Researcher: The target is an ATP-binding protein from Actinomycetes: MEVKVGVEGSRELTLNSGQSQEEVEKLVSEALGSGEGHLRIDDEKGTRYIVPSAKITYVEIGASETHRVGFGVG

The starting nanobody, numbered sequentially along its chain, is: QVQLQESGGGLVQPGGSLRLSCAASGFTSSIATSGWFRQAPGKEREFVAASYRGLGLTNYADSVKGRFTISTDNAKNTVYLQMNSLNSGDTAVYYCAASSRYGRDTSRIENYAYWGQGTQVTVSS

Here is the predicted structure of the unmutated complex.
Amino acid sequence: MEVKVGVEGSRELTLNSGQSQEEVEKLVSEALGSGEGHLRIDDEKGTRYIVPSAKITYVEIGASETHRVGFGVG
Amino acid sequence: QVQLQESGGGLVQPGGSLRLSCAASGFTSSIATSGWFRQAPGKEREFVAASYRGLGLTNYADSVKGRFTISTDNAKNTVYLQMNSLNSGDTAVYYCAASSRYGRDTSRIENYAYWGQGTQVTVSS
Repeated sequence: MEVKVGVEGSRELTLNSGQSQEEVEKLVSEALGSGEGHLRIDDEKGTRYIVPSAKITYVEIGASETHRVGFGVG
Repeated sequence: QVQLQESGGGLVQPGGSLRLSCAASGFTSSIATSGWFRQAPGKEREFVAASYRGLGLTNYADSVKGRFTISTDNAKNTVYLQMNSLNSGDTAVYYCAASSRYGRDTSRIENYAYWGQGTQVTVSS
């Protein structure tokens, strides 16, 4: 699913996660709830993204056009 | 597209209670944050309460802490605002709002893309 992370002072980070929505929500909860530490999330290609919790302005889960059917690129 | 409709407003005596409902329809699976704002005559719209969907996190304006409770029923796509110990300062039009984002600052009006039409709450003396 597509995950978008707003980062203070930076472009929006966009990645495709292989994790479930519930798993990503848990990561988001931990990052936004404490205000300390980091959001650590892997994309489908195995790239790990690490964003300091203090720099996160928002997270958006699965709201993109990734639900299109047919001839999507893999 | 998300549509929001508030209900449950009305006239109540000081010290009384009222529960507002906000029914969401359309693309409701995209809603990540729900909020309540209010606007009294001659004043700017102000934050009341917000809730992150599925995260158990809530936020309240200082003026309503301990008196108001935001809650959700995800099976019904409905957000509630339980208002207790009402006083004249709570008289306002209450607006339901929603965002597709889990924003760090849930109190900012500009972070909400979807708005209801409002429901009037009047606390009479």

Modeller: All structures and binding effects here are predictions from computer-built interfaces, not measurements.

Researcher: What does L55R+R101Q do in the first step?

Modeller: The modelled interface deteriorates sharply. In the starting binder, L55 in CDR2 rests against the target's helix at E25 and S29, while R101 in CDR3 lies across target strand residues Y58 and E60, forming a salt bridge with E60. The variant has no reliable binding pose. Adding charge to a packing site or removing it from a salt bridge could each be costly, and the pair cannot separate them. The starting design stays.

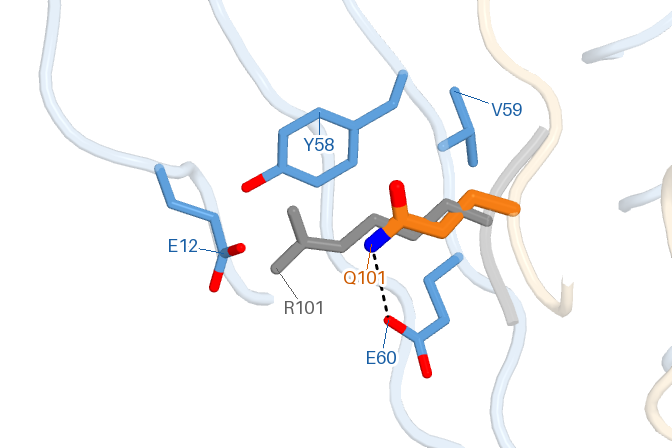
R101Q near target E12, Y58, V59 and E60, with the old side chain gray, the new one orange and target residues blue. Throughout, dashed lines are the polar contacts of just the one model drawn; some don't hold up in repeat predictions, and the text doesn't count them.

Researcher: What about R108P, in CDR3?

Modeller: It improves the modelled interface and becomes the best design so far. Neither arginine nor proline holds a steady contact with the target, so contacts don't explain the gain. Proline restricts backbone motion and may help set the loop's shape.

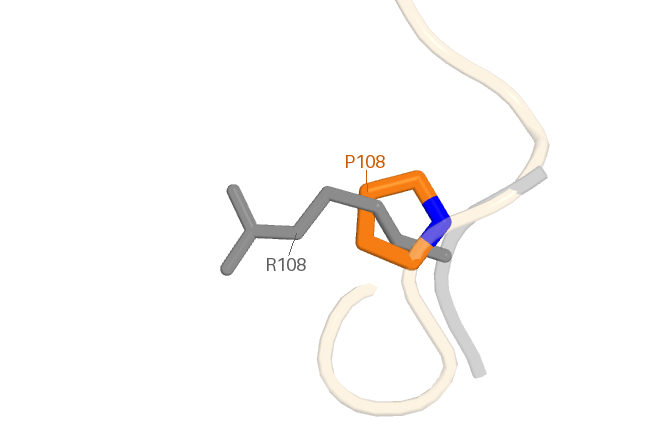
R108P, with no target residue near enough to draw.

Researcher: And adding G54N+R104A?

Modeller: The modelled interface improves, and both mutations are carried forward. In CDR2, the new N54 grazes target E25, where glycine had no lasting contact. In CDR3, R104 packed against target L32 and hydrogen-bonded to the backbone of target S53 and I56. Alanine gives those up but keeps the packing and the backbone-to-backbone hydrogen bond with target T57. The long side chain therefore seems dispensable, though neither mutation can take the credit alone.

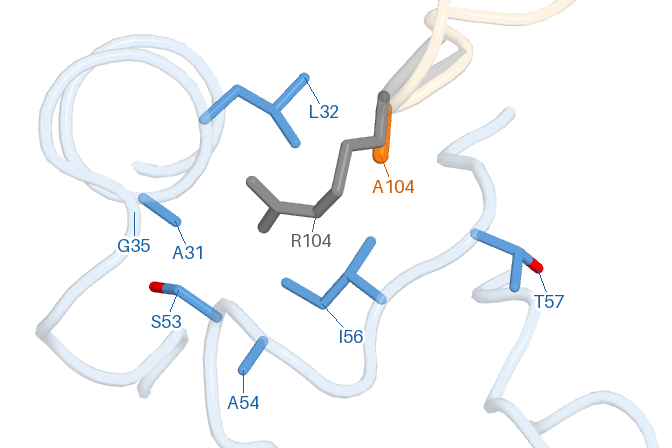
R104A beside target L32, S53, I56 and T57.

Researcher: How does Y102F fare, in CDR3?

Modeller: The modelled interface deteriorates greatly, so tyrosine stays. Binder Y102 spans the target's helix and strand, packing on E25, V28 and I61, hydrogen-bonding to E25 and pairing its backbone with V59. Phenylalanine keeps the packing and pairing but has no hydroxyl for E25. A backbone hydrogen bond from binder L55 to target S29 also disappears, so the cost may lie partly in how CDR2 sits.

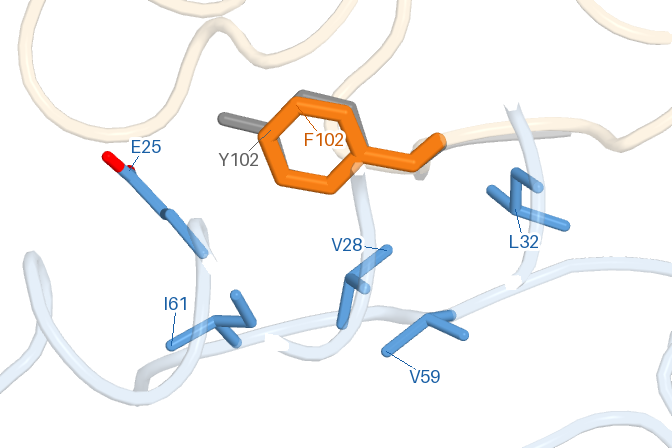
Y102F among target E25, V28, L32, V59 and I61.

Researcher: What happens with Y102R?

Modeller: There is a severe deterioration in the modelled interface, and the mutation is dropped. No dependable pose emerges. Arginine could in principle pair with target E25, but a flexible, charged chain is probably a poor substitute for a ring against the target's nonpolar V28 and I61.

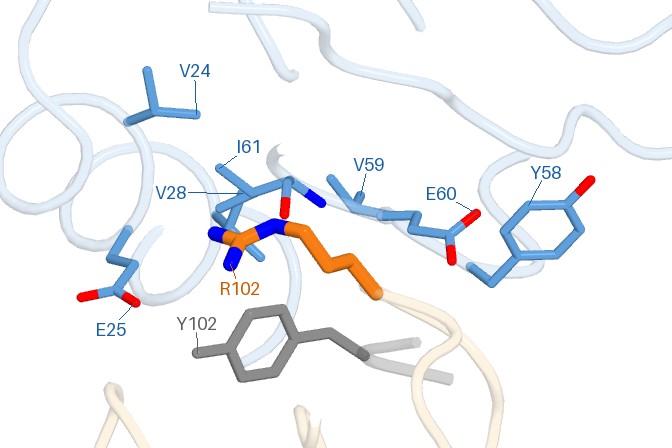
Y102R laid onto the earlier design's pose, near target E25, V28, V59 and I61.

Researcher: And L55V, in CDR2?

Modeller: The modelled interface deteriorates steeply, so leucine is kept. Binder L55 packs on target E25 and S29 and makes its backbone hydrogen bond to S29. Valine retains only the S29 packing. It is still hydrophobic, but shorter and branched closer to the backbone, which suggests that reach and shape matter along this helix.

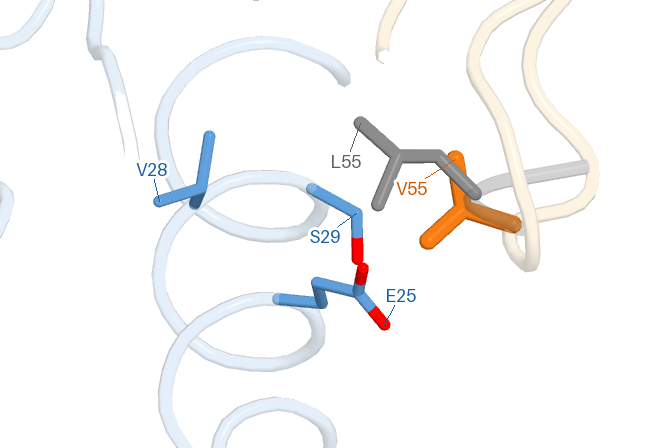
L55V beside target E25, V28 and S29.

Researcher: What does S100D do in CDR3?

Modeller: It causes a large deterioration in the modelled interface and is set aside. Binder S100 hydrogen-bonds to target E60, whereas the aspartate variant has no trustworthy pose. The likely problem is that a hydroxyl able to donate a hydrogen bond becomes a negative charge beside another negative charge.

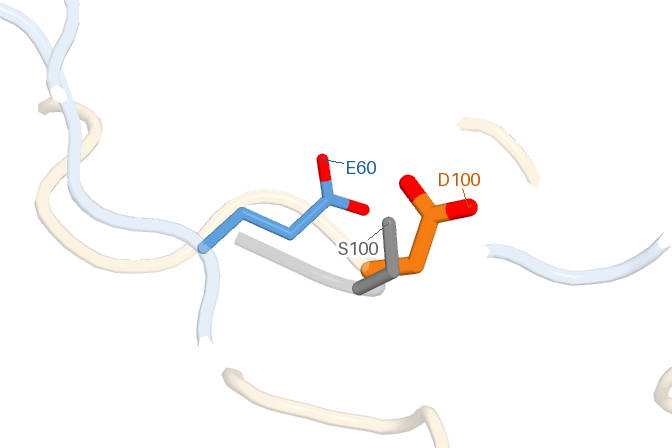
S100D laid onto the earlier design's pose, beside target E60.

Researcher: How about Y102H?

Modeller: The modelled interface deteriorates heavily, and the best design so far stands. The prediction cannot place this variant with confidence. Histidine is aromatic and can hydrogen-bond, but its smaller, more polar ring may fail to cover target V28 and I61 as tyrosine does.

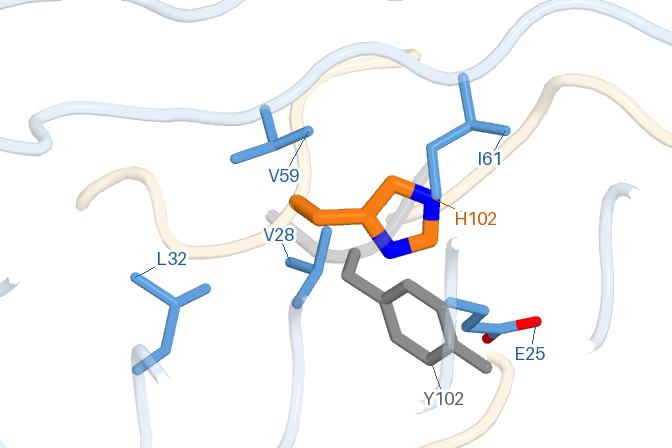
Y102H with target E25, V28, L32, V59 and I61.

Researcher: What comes of A104T?

Modeller: The modelled interface deteriorates markedly, so alanine remains. Threonine still packs on target T57, but the backbone hydrogen bond there is lost and the pose shifts. Binder L57 gains packing on target S29 and L32, while binder Y102 loses its hold on target E25. Both arginine and alanine allowed the backbone bond, so threonine's branch next to the main chain may be the obstacle, more than size itself.

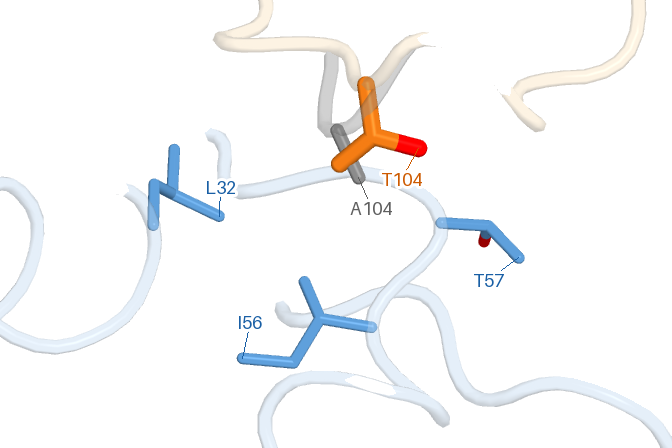
A104T beside target L32, I56 and T57.

Researcher: And N54R+R101M together?

Modeller: With these, the modelled interface deteriorates badly, and neither is kept. Binder N54 only brushed target E25, while binder R101 supplied packing on target Y58 and E60 and the salt bridge. The variant has no credible pose. Methionine offers length without charge, so the missing bridge is a plausible cause, but as in the first step a second mutation clouds the reading.

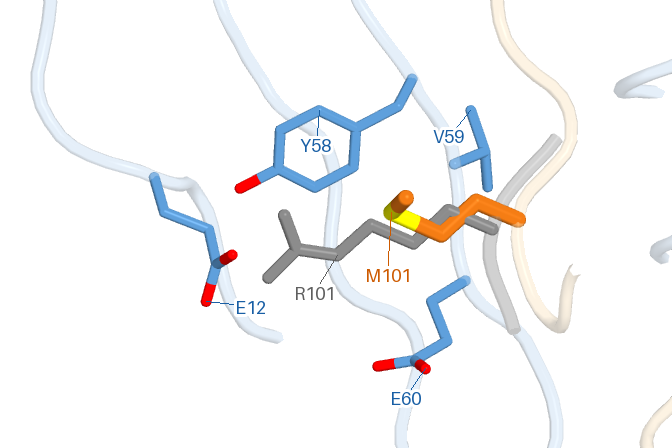
R101M near target E12, Y58, V59 and E60.

Researcher: What does the larger ring of Y102W do?

Modeller: It brings a major deterioration in the modelled interface, and tyrosine stays. Like phenylalanine, tryptophan preserves the packing on target E25, V28 and I61 and the backbone pairing with V59. It also loses the same two hydrogen bonds, from binder position 102 to target E25 and from binder L55 to target S29. A large ring appears sufficient to hold a pose without reproducing tyrosine's fit.

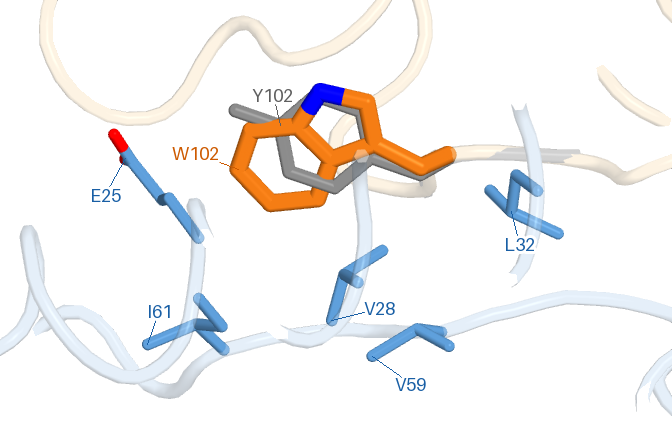
Y102W among target E25, V28, L32, V59 and I61.

Researcher: How does L57F turn out, in the binder's CDR2?

Modeller: The modelled interface deteriorates substantially, so leucine is retained. Both side chains pack on target G33 in the helix, but with phenylalanine, binder L55 loses its backbone hydrogen bond to target S29. The bulkier ring may nudge CDR2 out of position without earning a new contact.

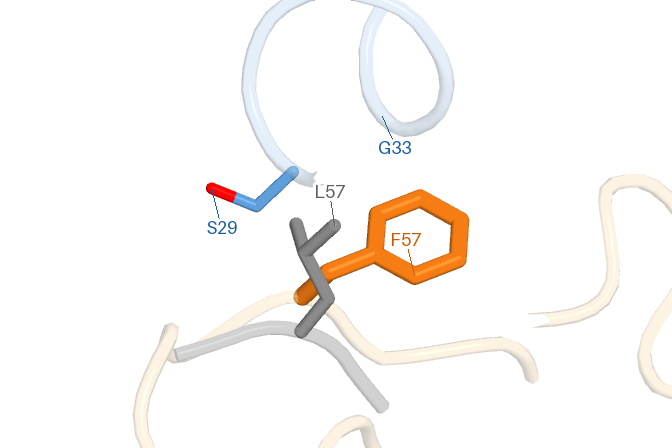
Binder L57F next to target S29 and G33.

Researcher: What about Y102R+Y114L?

Modeller: This pair makes the modelled interface deteriorate sharply and is discarded. Binder Y114, in CDR3, had no steady target contact, and no reliable pose is found. Y102R did similar damage alone, so leucine offers no rescue, and its own effect remains unknown.

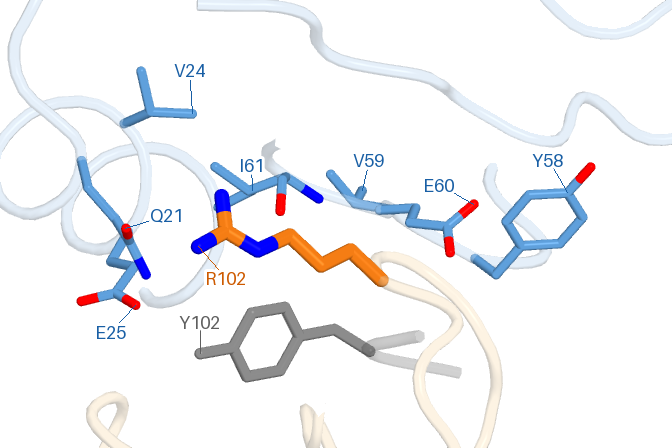
Y102R laid onto the earlier design's pose, near target E25, Y58, V59 and I61.

Researcher: And L55S?

Modeller: The modelled interface deteriorates a great deal, leaving leucine in place. Serine hydrogen-bonds to target S29, and binder Y52 picks up packing there, but leucine's packing on target E25 and S29 is gone. Taken with valine, this suggests that the position needs a nonpolar side chain long enough to lie along the helix.

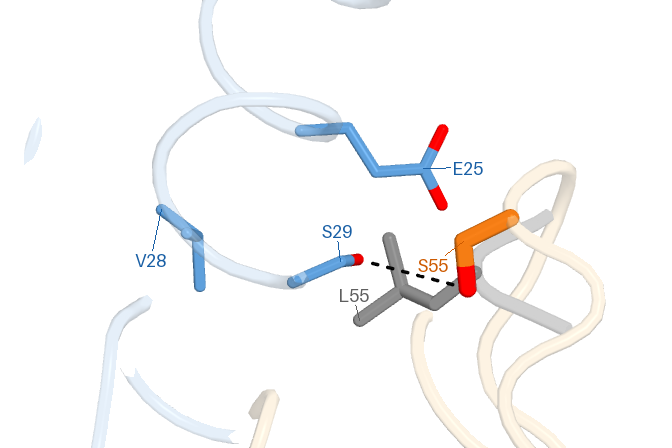
L55S beside target E25, V28 and S29.

Researcher: What is the result of F27L+Y102S?

Modeller: A large deterioration in the modelled interface, so both are left out. Binder F27, in CDR1, only skimmed target E65, whereas binder Y102 joined the target's helix and strand. The variant has no convincing pose. Serine keeps a hydroxyl but lacks the ring and its reach, making it the likelier culprit, although neither mutation is isolated.

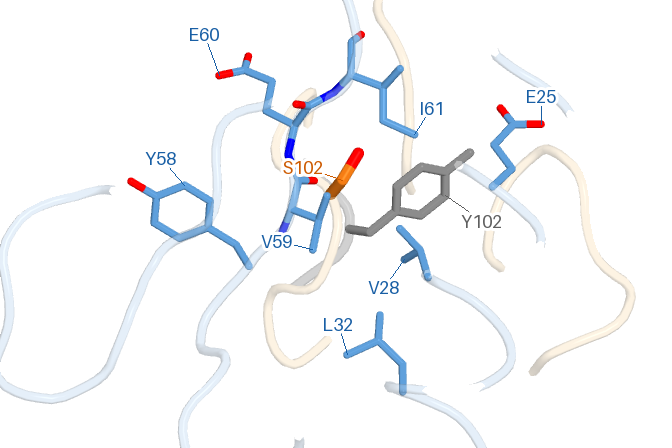
Y102S laid onto the earlier design's pose, near target E25, V28, V59 and I61.

Researcher: How does I109A fare, in CDR3?

Modeller: The modelled interface improves, making this the best design so far. Neither residue contacts the target steadily, so the effect is presumably indirect. Binder N54 now packs on target E25 and hydrogen-bonds to it, while binder Y102 loses both its packing and its hydrogen bond there. That tyrosine bond is thus not indispensable, and may be only part of why other rings fall short.

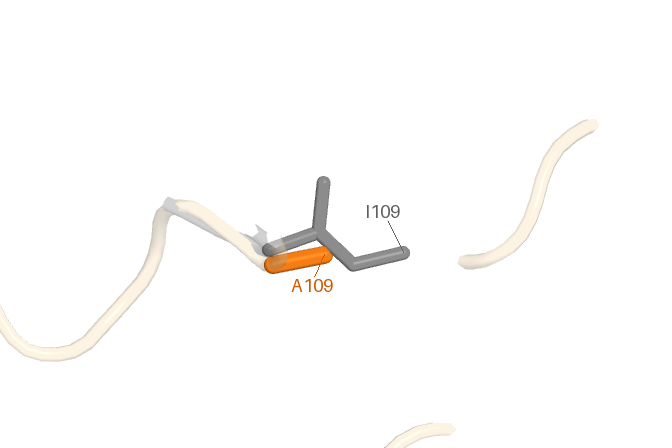
I109A with the old binder laid onto the new pose and no target residue close enough to draw.

Researcher: What does N54R do on its own?

Modeller: The modelled interface deteriorates strongly, so asparagine stays. Arginine packs on target E22 and E25 and forms a salt bridge with E22. However, asparagine's hydrogen bond to E25 goes, as does the backbone bond from binder L55 to target S29. The new charge pair apparently cannot make up for unsettling CDR2. This also means that the earlier N54R+R101M result cannot be pinned on methionine.

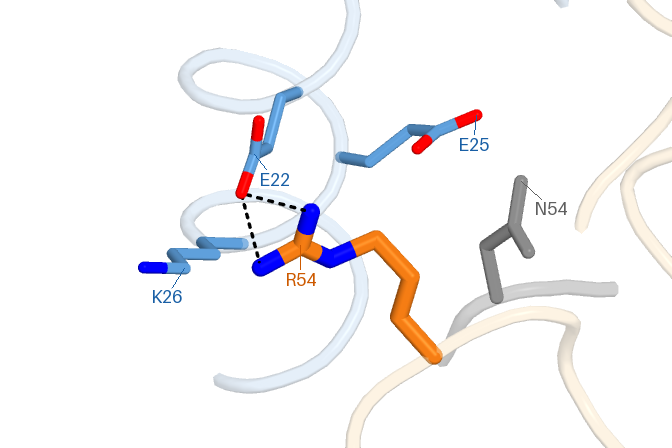
N54R near target E22, E25 and K26.

Researcher: And Y52R+Y102R?

Modeller: The modelled interface deteriorates drastically, and neither is carried forward. Binder Y52, in CDR2, packed on target L32, and binder Y102 on target V28, V59 and I61. With charged chains replacing both rings at these nonpolar patches, the binder has no dependable pose. Y102R was already damaging alone, so this says little about Y52R.

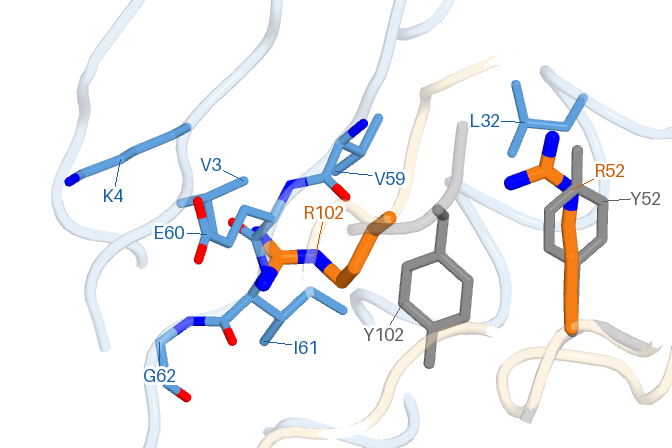
Y52R and Y102R laid onto the earlier design's pose, near target L32, V59, E60 and I61.

Researcher: What happens with G103Q, in CDR3?

Modeller: It improves the modelled interface and is kept. Glutamine, like glycine, makes only glancing contact with target T57 and Y58, and binder N54 loses its hydrogen bond to target E25. These contacts don't account for the gain. Replacing a flexible glycine may steady the stretch of backbone that pairs with the target's strand.

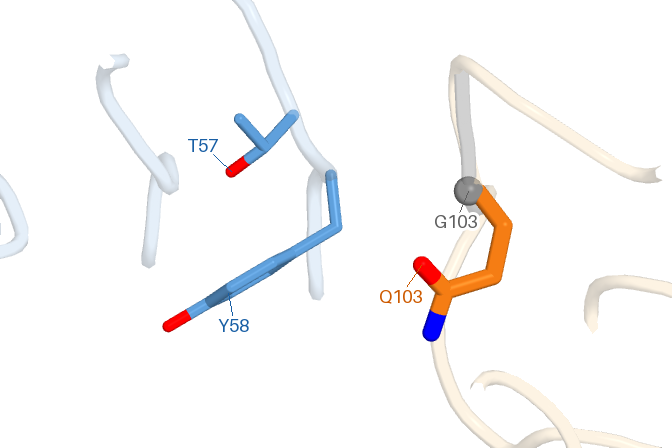
G103Q beside target T57 and Y58.

Researcher: Which design is best overall?

Modeller: The one carrying G54N+G103Q+R104A+R108P+I109A. Its modelled interface is greatly improved over the start and is predicted with confidence. Its sequence is: QVQLQESGGGLVQPGGSLRLSCAASGFTSSIATSGWFRQAPGKEREFVAASYRNLGLTNYADSVKGRFTISTDNAKNTVYLQMNSLNSGDTAVYYCAASSRYQADTSPAENYAYWGQGTQVTVSS

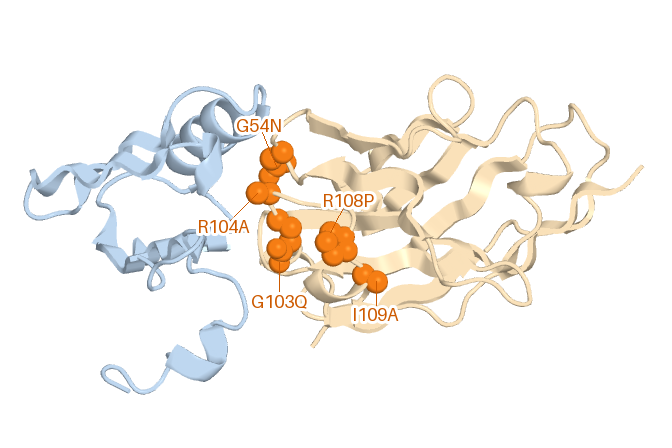
The whole final complex, with the target pale blue, the binder pale orange and side chains that differ from the start as orange spheres.

Researcher: So what does this target want from a binder?

Modeller: The predictions favor a binder that pairs with its strand while covering the neighbouring helix. In CDR3, Y102 and A104 make backbone hydrogen bonds to target V59 and T57. Position 102 favors tyrosine over every replacement tried: its ring covers target V28, V59 and I61, and in the best design it again hydrogen-bonds to target E25. Alanine suffices at 104. Binder R101 supplies a positive charge for target E60 and packs on Y58, though it was never changed alone.

On the helix, the predictions favor leucine at binder 55, against target E25 and S29, and at binder 57, against target S29, L32 and G33. Binder Y52 also covers target L32, and binder F27 adds packing on target H67.

They disfavor aspartate at binder 100 beside target E60, threonine at 104, shorter side chains at 55, phenylalanine at 57 and arginine at 54. Losing the backbone bond between binder L55 and target S29 repeatedly accompanies deterioration. The predicted gains come from positions with little or no side-chain contact and from a pair that includes trimming R104, which suggests keeping the main contacts and tuning the loops that present them.